# Designing a nanobody against a NifU-like protein

The surface this nanobody covers on the NifU-like protein of [Eubacterium] brachy is mostly helical, with hydrophobic side chains lying among polar and charged ones.

Target sequence: MGETINNIKAILDQIRPFLQRDGGDIEFVEYIEDKKTVVVKLQGACSGCPGAQMTLKGVVENVMKEALPEDVQYVEAVAF

Starting nanobody: QVQLVESGGGLVQAGGSLRLSCAVSGRLSPNAVIGWFRQAPGKEREFVATIYWYVGRILYADSVKGRFTISRDTAKNMVFLQMNSLKIEDTALYYCAVDQDGDSSGDTSPSAFDYWGQGTQVTVSS

Modelled complex:
Amino acid sequence: MGETINNIKAILDQIRPFLQRDGGDIEFVEYIEDKKTVVVKLQGACSGCPGAQMTLKGVVENVMKEALPEDVQYVEAVAF
Amino acid sequence: QVQLVESGGGLVQAGGSLRLSCAVSGRLSPNAVIGWFRQAPGKEREFVATIYWYVGRILYADSVKGRFTISRDTAKNMVFLQMNSLKIEDTALYYCAVDQDGDSSGDTSPSAFDYWGQGTQVTVSS
């Protein structure tokens, strides 16, 4: 549980520089273990383009599923 | 426990190309970074290129940008270095290495890497 959350946060930290170059950011909110879901908060420049937000969520989700296939299946973004 | 085996080195004329391969065996962490380093005779081991294994973020040394391309195949546990427009100065022993605890700041120092291969020799002749 704690190791899984640490791995999730580390992967997100590796992703942040891609987003920061475009004025965006991503933050860990929570991990819902029984639903294998990581909840994140998307920030910055991607707020004005719903298609970019869906693409970013899908990219992060695919990375998480490949890196942590037994622990993560979904990534969801919160509005605020 | 990670083992790395490099291949694809050899003798090539300046301006030519080579493709290096690195076979990775053992368990890679979710945060793993894999890199290519090189060591010319009488010099320190230097950073060439790194790739974050799952995230796919890539860093290159300035001396190889535009000429070298790092890539990986996560299904086959392979890392590659395509080297184009080779120069005599690229002559070196090329190492594949793994950092099992990669961070967001980028890993370009040999001291950050935990596991190393034996190296494959690249010799560029005029």
């Amino acid at each position: 549980m704690g190791e899984t959350i640490n791995n999730i946060k580390a992967i997100l930290d590796q992703i942040r520089p891609f987003l920061q170059r475009d004025g965006g950011d991503i933050e860990f909110v929570e991990y819902i273990e029984d639903k294998k879901t990581v909840v994140v908060k998307l920030q910055g420049a991607c707020s004005g383009c719903p298609g970019a937000q869906m693409t970013l969520k899908g990219v992060v989700e695919n990375v998480m599923k490949e890196a942590l296939p037994e622990d993560v299946q979904y990534v969801e973004a919160v509005a605020f | 426990q990670v083992q790395l085996v490099e291949s694809g080195g050899g003798l090539v004329q300046a301006g030519g190309s080579l493709r290096l391969s690195c076979a990775v065996s053992g368990r890679l962490s979710p945060n793993a970074v894999i890199g290519w380093f090189r060591q010319a005779p009488g010099k320190e081991r230097e950073f060439v290129a790194t790739i974050y294994w799952y995230v796919g973020r890539i860093l290159y040394a300035d001396s190889v940008k535009g000429r070298f391309t790092i890539s990986r195949d996560t299904a086959k546990n392979m890392v590659f270095l395509q080297m184009n427009s080779l120069k005599i100065e690229d002559t070196a022993l090329y190492y594949c290495a793994v950092d099992q605890d990669g961070d967001s700041s980028g890993d370009t120092s040999p001291s950050a890497f935990d596991y190393w291969g034996q190296g494959t020799q690249v010799t560029v002749s005029s």

Residues are numbered sequentially along each chain, without an antibody numbering scheme. Every structure and outcome here comes from computer prediction, and none from experiment.

At the start, the binder's CDR1 loop meets target N7, Q14 and L68. CDR2 lies against target Q14, I15, P17, F18, E66 and A67, CDR3 reaches target D13 and Q14, and the binder's framework residue T74 hydrogen-bonds to target E66. All replacements are in the binder, and each design is compared with the parent sequence, meaning the best one found up to that point.

## CDR1 and CDR2 on the target's helices

Q: Binder N31 makes a backbone hydrogen bond to target Q14, Y52 rests on the same glutamine, and V55 touches target Q14, I15 and F18. What does N31→V/Y52→F/V55→F do?

A: It comes out far ahead in the prediction and becomes the parent sequence. V31 keeps the backbone bond and packs against target A10, I11 and Q14. F52 adds target F18, F55 covers the same residues as the valine did, and binder R57 loses touch with target P17. Burying more hydrophobic surface probably explains the gain, though no single replacement can be credited.

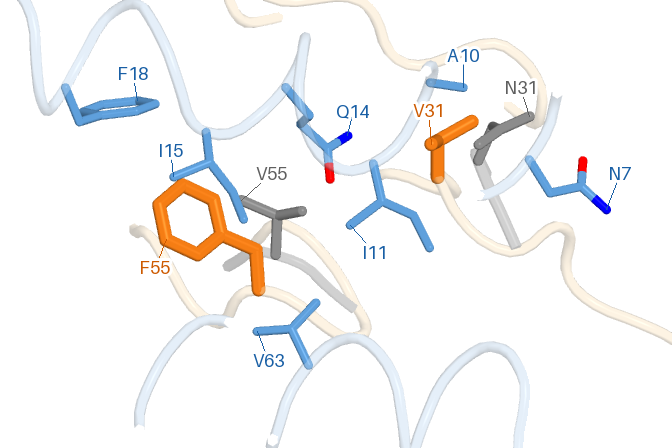
V55→F and N31→V beside target A10, I11, Q14, I15 and F18, with old side chains in gray, new ones in orange and target residues in blue. These views use one predicted model apiece and draw its polar contacts as dashes; the text follows the consensus of the predictions, so the two can differ.

Q: Binder Y54 lies against target E66 and A67. What happens when Y54→F removes its hydroxyl?

A: The design is predicted to bind far worse, and the model cannot place it reliably on the target. The hydroxyl may suit the polar surroundings of E66, but the parent's contacts show no hydrogen bond from it and leave the size of the loss unexplained.

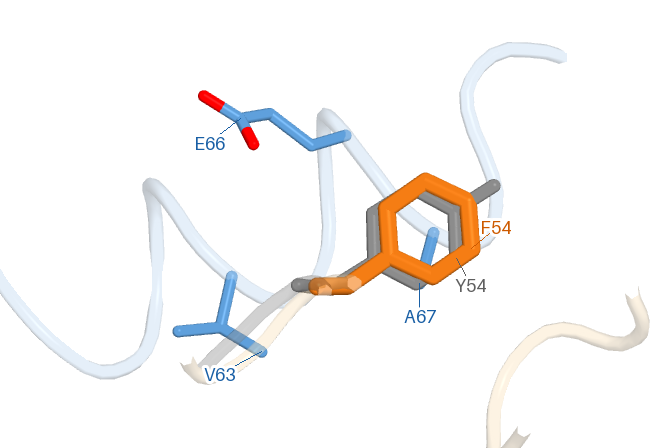
Y54→F near target V63, E66 and A67.

Q: Binder V31 sits on target A10, I11 and Q14, Y54 on target E66 and A67, and R57 on target F18, close to target R21. How does V31→T/Y54→S/R57→H fare?

A: It falls far behind in the prediction. T31 and H57 keep the packing partners of their predecessors, but S54 reaches only target A67. Elsewhere, binder T74 regains a hydrogen bond to target E66, and binder S104 loses a contact with target P17. Losing the ring at 54 or adding polarity at 31 could each contribute.

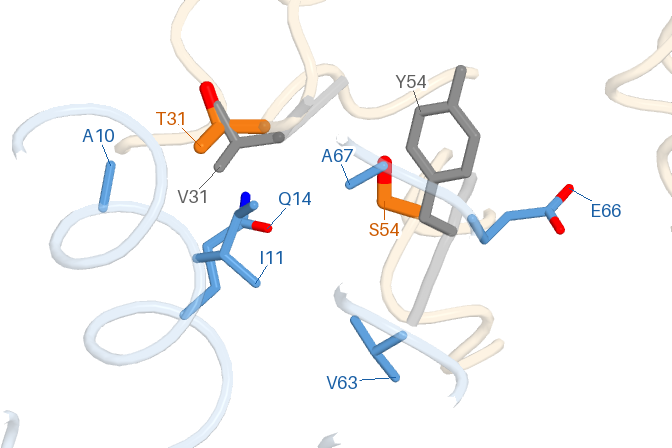
V31→T and Y54→S with target A10, I11, Q14, E66 and A67.

Q: Binder V31 contacts target A10, I11 and Q14, F55 contacts target Q14, I15 and F18, and G102 in CDR3 just grazes target Q14. What follows from three tyrosines, V31→Y/F55→Y/G102→Y?

A: Predicted binding is much worse, with no dependable docked arrangement. All three positions border target Q14, so the added bulk may crowd that spot.

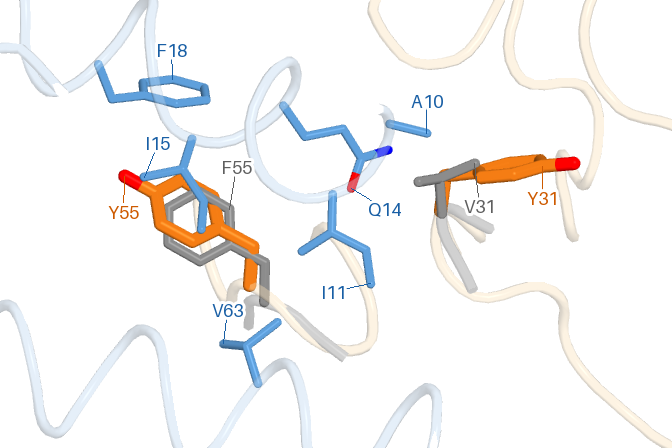
F55→Y and V31→Y beside target A10, I11, Q14, I15 and F18.

Q: Binder P30 nestles against target N7, I11 and L68, Y54 against target E66 and A67, and F55 against target Q14, I15 and F18. What is the effect of P30→Y/Y54→W/F55→Y?

A: This design also lands far behind the parent sequence, and its modelled position is uncertain. Larger rings may not fit at 30 or 54, and a hydroxyl at 55 may be poorly matched to hydrophobic neighbors. These possibilities cannot be separated here.

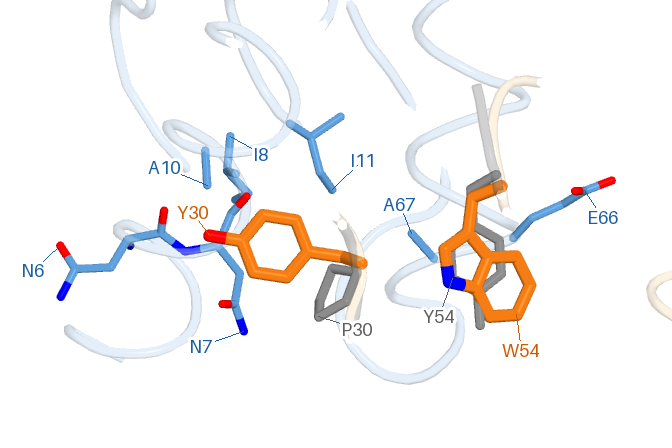
P30→Y and Y54→W, laid onto the earlier design's pose, with target N7, I11, E66 and A67.

Q: Binder P30 and V31 share target I11, while F52 touches target Q14 and F18. How does P30→V/V31→F/F52→G compare?

A: It is predicted to bind far worse and finds no convincing placement. Plausibly, CDR1 loses the proline's stiffness and gains an awkward ring, while glycine leaves a gap in CDR2.

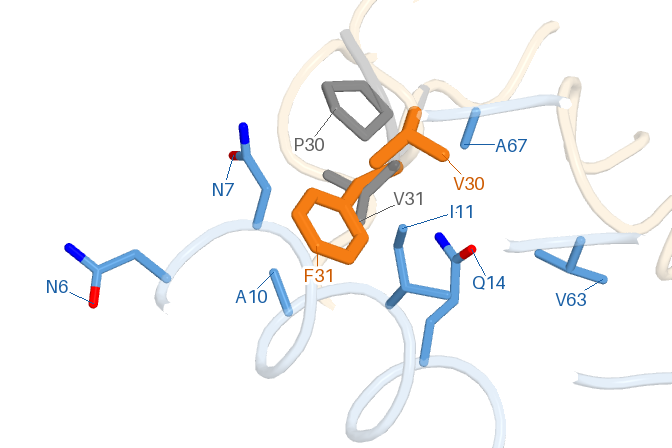
V31→F and P30→V, laid onto the earlier design's pose, near target N7, A10, I11 and Q14.

## CDR2 and the margins of the interface

Q: Binder R57 packs against target F18 and lies near target R21, another positive charge. What does R57→E change?

A: The design comes out ahead in the prediction, and E57 is carried into the parent sequence. The glutamate still touches target F18. It forms no salt bridge with R21 in the model, so the likely benefit is relief from repulsion between like charges.

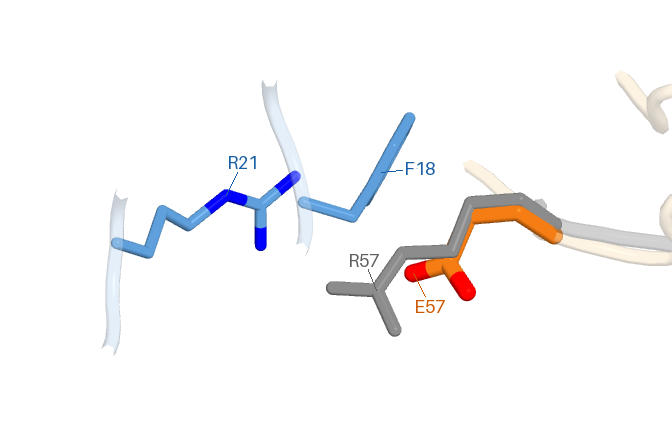
R57→E next to target F18 and R21.

Q: Binder W53 and I58 in CDR2 and D101 in CDR3 have no consistent contact with the target. What comes of W53→F/I58→T/D101→S?

A: Predicted binding improves, and all three replacements join the parent sequence. None of the new residues holds a steady contact either, although binder T74 now packs against target E66. A subtle shift in loop shape is possible, but the contacts do not settle the cause.

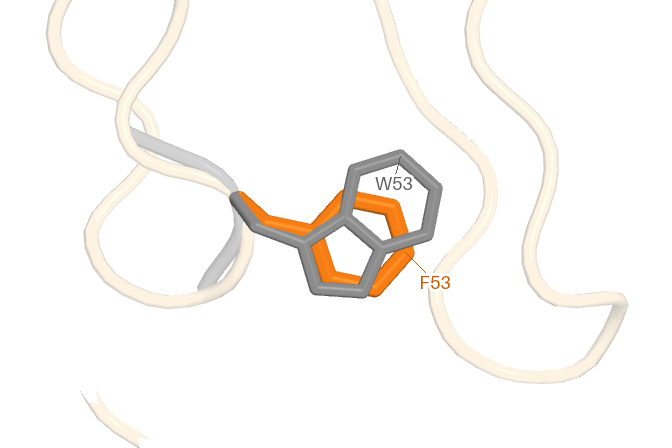
W53→F, with no target residue close enough to be drawn.

## The sites around target I11, F18 and A67

Q: Binder P30 touches target N7, I11 and L68. What happens with P30→I alone?

A: The prediction puts it far behind. I30 keeps target N7 and I11 but loses L68, while binder V31 loses its packing on target I11 and binder T74 its packing on target E66. These knock-on changes suggest that proline's compact, rigid ring helps seat the loop and its neighbors.

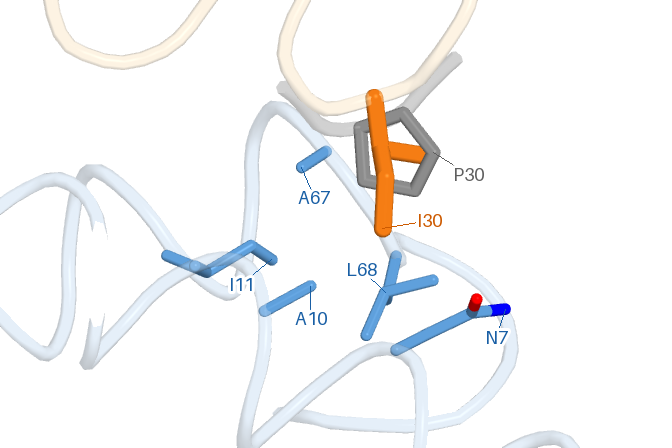
P30→I among target N7, A10, I11, A67 and L68.

Q: Binder Y54 covers target E66 and A67. How does the smaller side chain of Y54→V perform?

A: It is predicted to bind much worse, even though V54 touches both residues. Valine presumably covers less of them than a broad ring does. Keeping the same partners need not mean keeping the same fit.

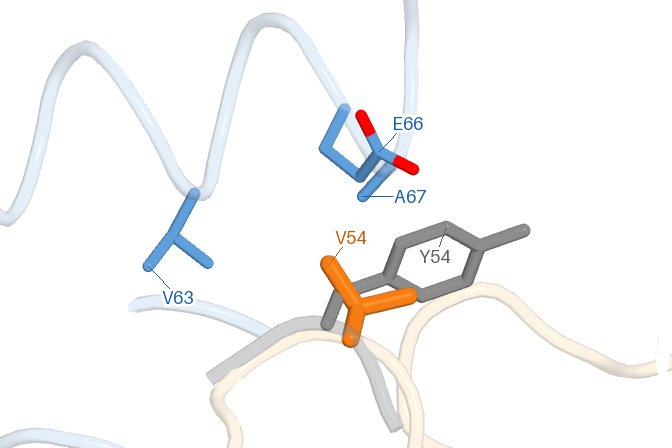
Y54→V beside target V63, E66 and A67.

Q: Binder R27 in CDR1 has no lasting target contact, F52 meets target Q14 and F18, and F55 now meets target I15 and F18. What does R27→L/F52→A/F55→H yield?

A: It trails by a wide margin in the prediction, without a trustworthy pose. Both phenylalanines on target F18 give way to smaller or more polar residues, which probably weakens the hydrophobic cluster.

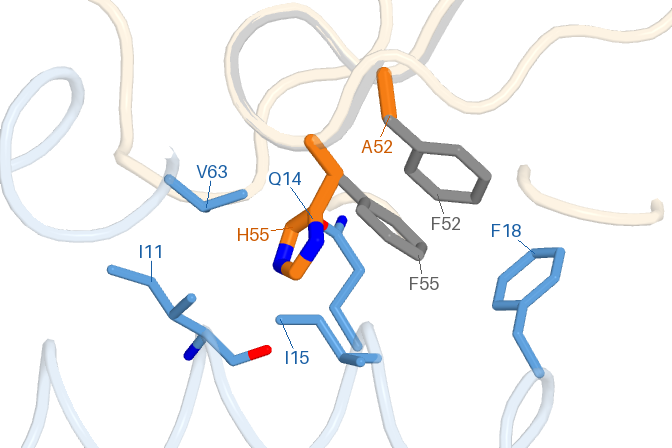
F55→H and F52→A, laid onto the earlier design's pose, with target Q14, I15 and F18.

Q: Binder R27 makes no regular contact, P30 lies on target N7, I11 and L68, and V31 packs on target A10, I11 and Q14, with a backbone bond to Q14. What results from R27→K/P30→R/V31→P?

A: Binding is predicted to be far worse, and the model cannot settle on a placement. Arginine would bring a charge to a largely hydrophobic site. Proline, which lacks a backbone NH and restricts the chain, could disturb the bond to target Q14.

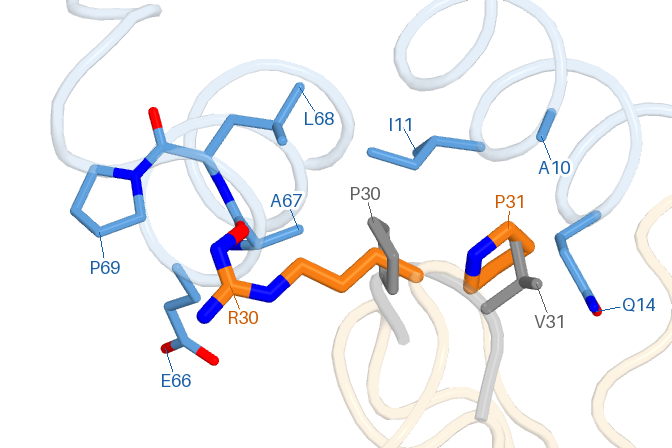
P30→R and V31→P near target A10, I11, Q14, A67 and L68.

Q: Binder V31 sits against target A10, I11 and Q14. What does V31→F do by itself?

A: It comes out far behind in the prediction, with no reliable docking. Both residues are hydrophobic, so shape is the likely problem. There may be no room for a ring this close to the helix, which also fits the earlier designs with tyrosine or phenylalanine here.

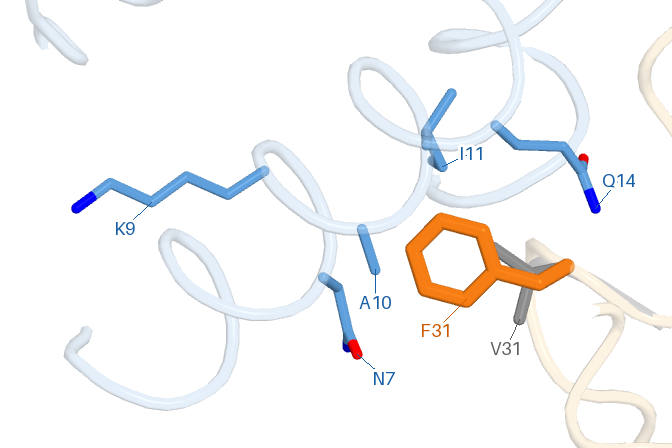
V31→F, laid onto the earlier design's pose, beside target N7, A10, I11 and Q14.

Q: Binder F52 contacts target Q14 and F18, Y54 contacts target E66 and A67, and F55 contacts target I15 and F18. Where does F52→I/Y54→F/F55→M stand?

A: It is predicted to bind worse, though the drop is less severe than for the other losing designs. All three new residues keep their predecessors' partners, so sizeable hydrophobic side chains seem to preserve the arrangement with a poorer fit. F54 docks in this background, which shows that the model does not strictly require the hydroxyl.

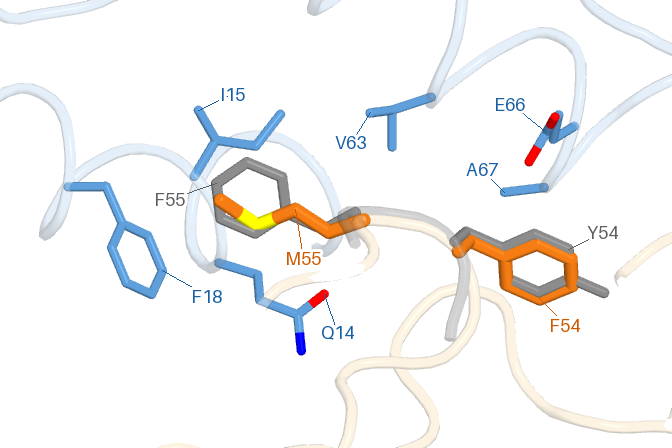
F55→M and Y54→F with target I15, F18, E66 and A67.

Q: Binder F55 rests on target I15 and F18. What happens when F55→G removes the side chain?

A: The design drops far behind in the prediction and has no well-defined position on the target. Glycine would leave those hydrophobic residues uncovered and may loosen the loop as well.

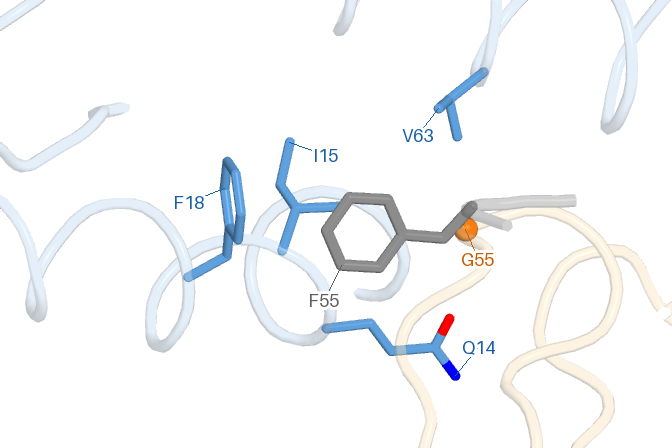
F55→G near target Q14, I15, F18 and V63.

Q: Binder R27 has no stable partner on the target, F52 touches target Q14 and F18, and Y54 touches target E66 and A67. How does R27→Y/F52→Q/Y54→H turn out?

A: Predicted binding is far worse, and the placement is again unreliable. Glutamine is probably a poor partner for target F18, and histidine offers a smaller ring at 54, but neither effect is isolated.

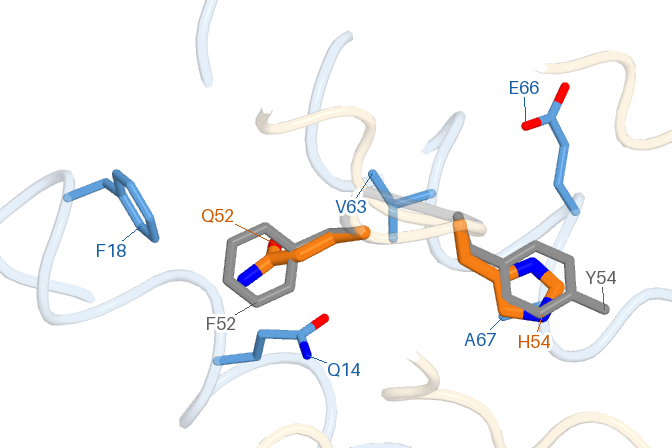
Y54→H and F52→Q, laid onto the earlier design's pose, with target Q14, F18, E66 and A67.

## The whole interface

The best design overall carries N31→V/Y52→F/W53→F/V55→F/R57→E/I58→T/D101→S. It is predicted to bind far better than the starting nanobody, with moderate confidence in the modelled interface.

Final sequence: QVQLVESGGGLVQAGGSLRLSCAVSGRLSPVAVIGWFRQAPGKEREFVATIFFYFGETLYADSVKGRFTISRDTAKNMVFLQMNSLKIEDTALYYCAVDQSGDSSGDTSPSAFDYWGQGTQVTVSS

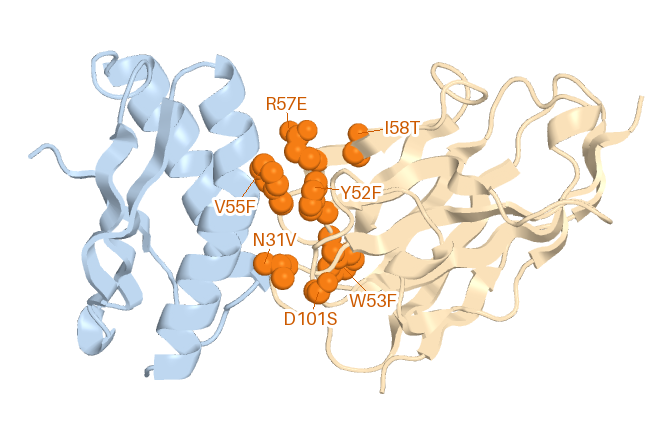
The final complex, with the target in pale blue, the binder in pale orange and side chains that differ from the start as orange spheres.

The predictions favor a binder that covers target I11, I15 and F18 with hydrophobic side chains of well-matched size. In CDR1, that means proline at 30 against target N7, I11 and L68, and a small hydrophobic residue such as valine at 31, with its backbone bonded to target Q14.

In CDR2, they favor phenylalanines at 52 and 55 around target F18, although 52 is never tested alone. Tyrosine is preferred at 54 over target E66 and A67, with binder T74 also hydrogen-bonding to E66. Near target R21, glutamate suits position 57 better than arginine.

The predictions argue against an aromatic ring at 31, replacing P30 or Y54, stripping the side chain from 55, and placing a positive charge beside target R21.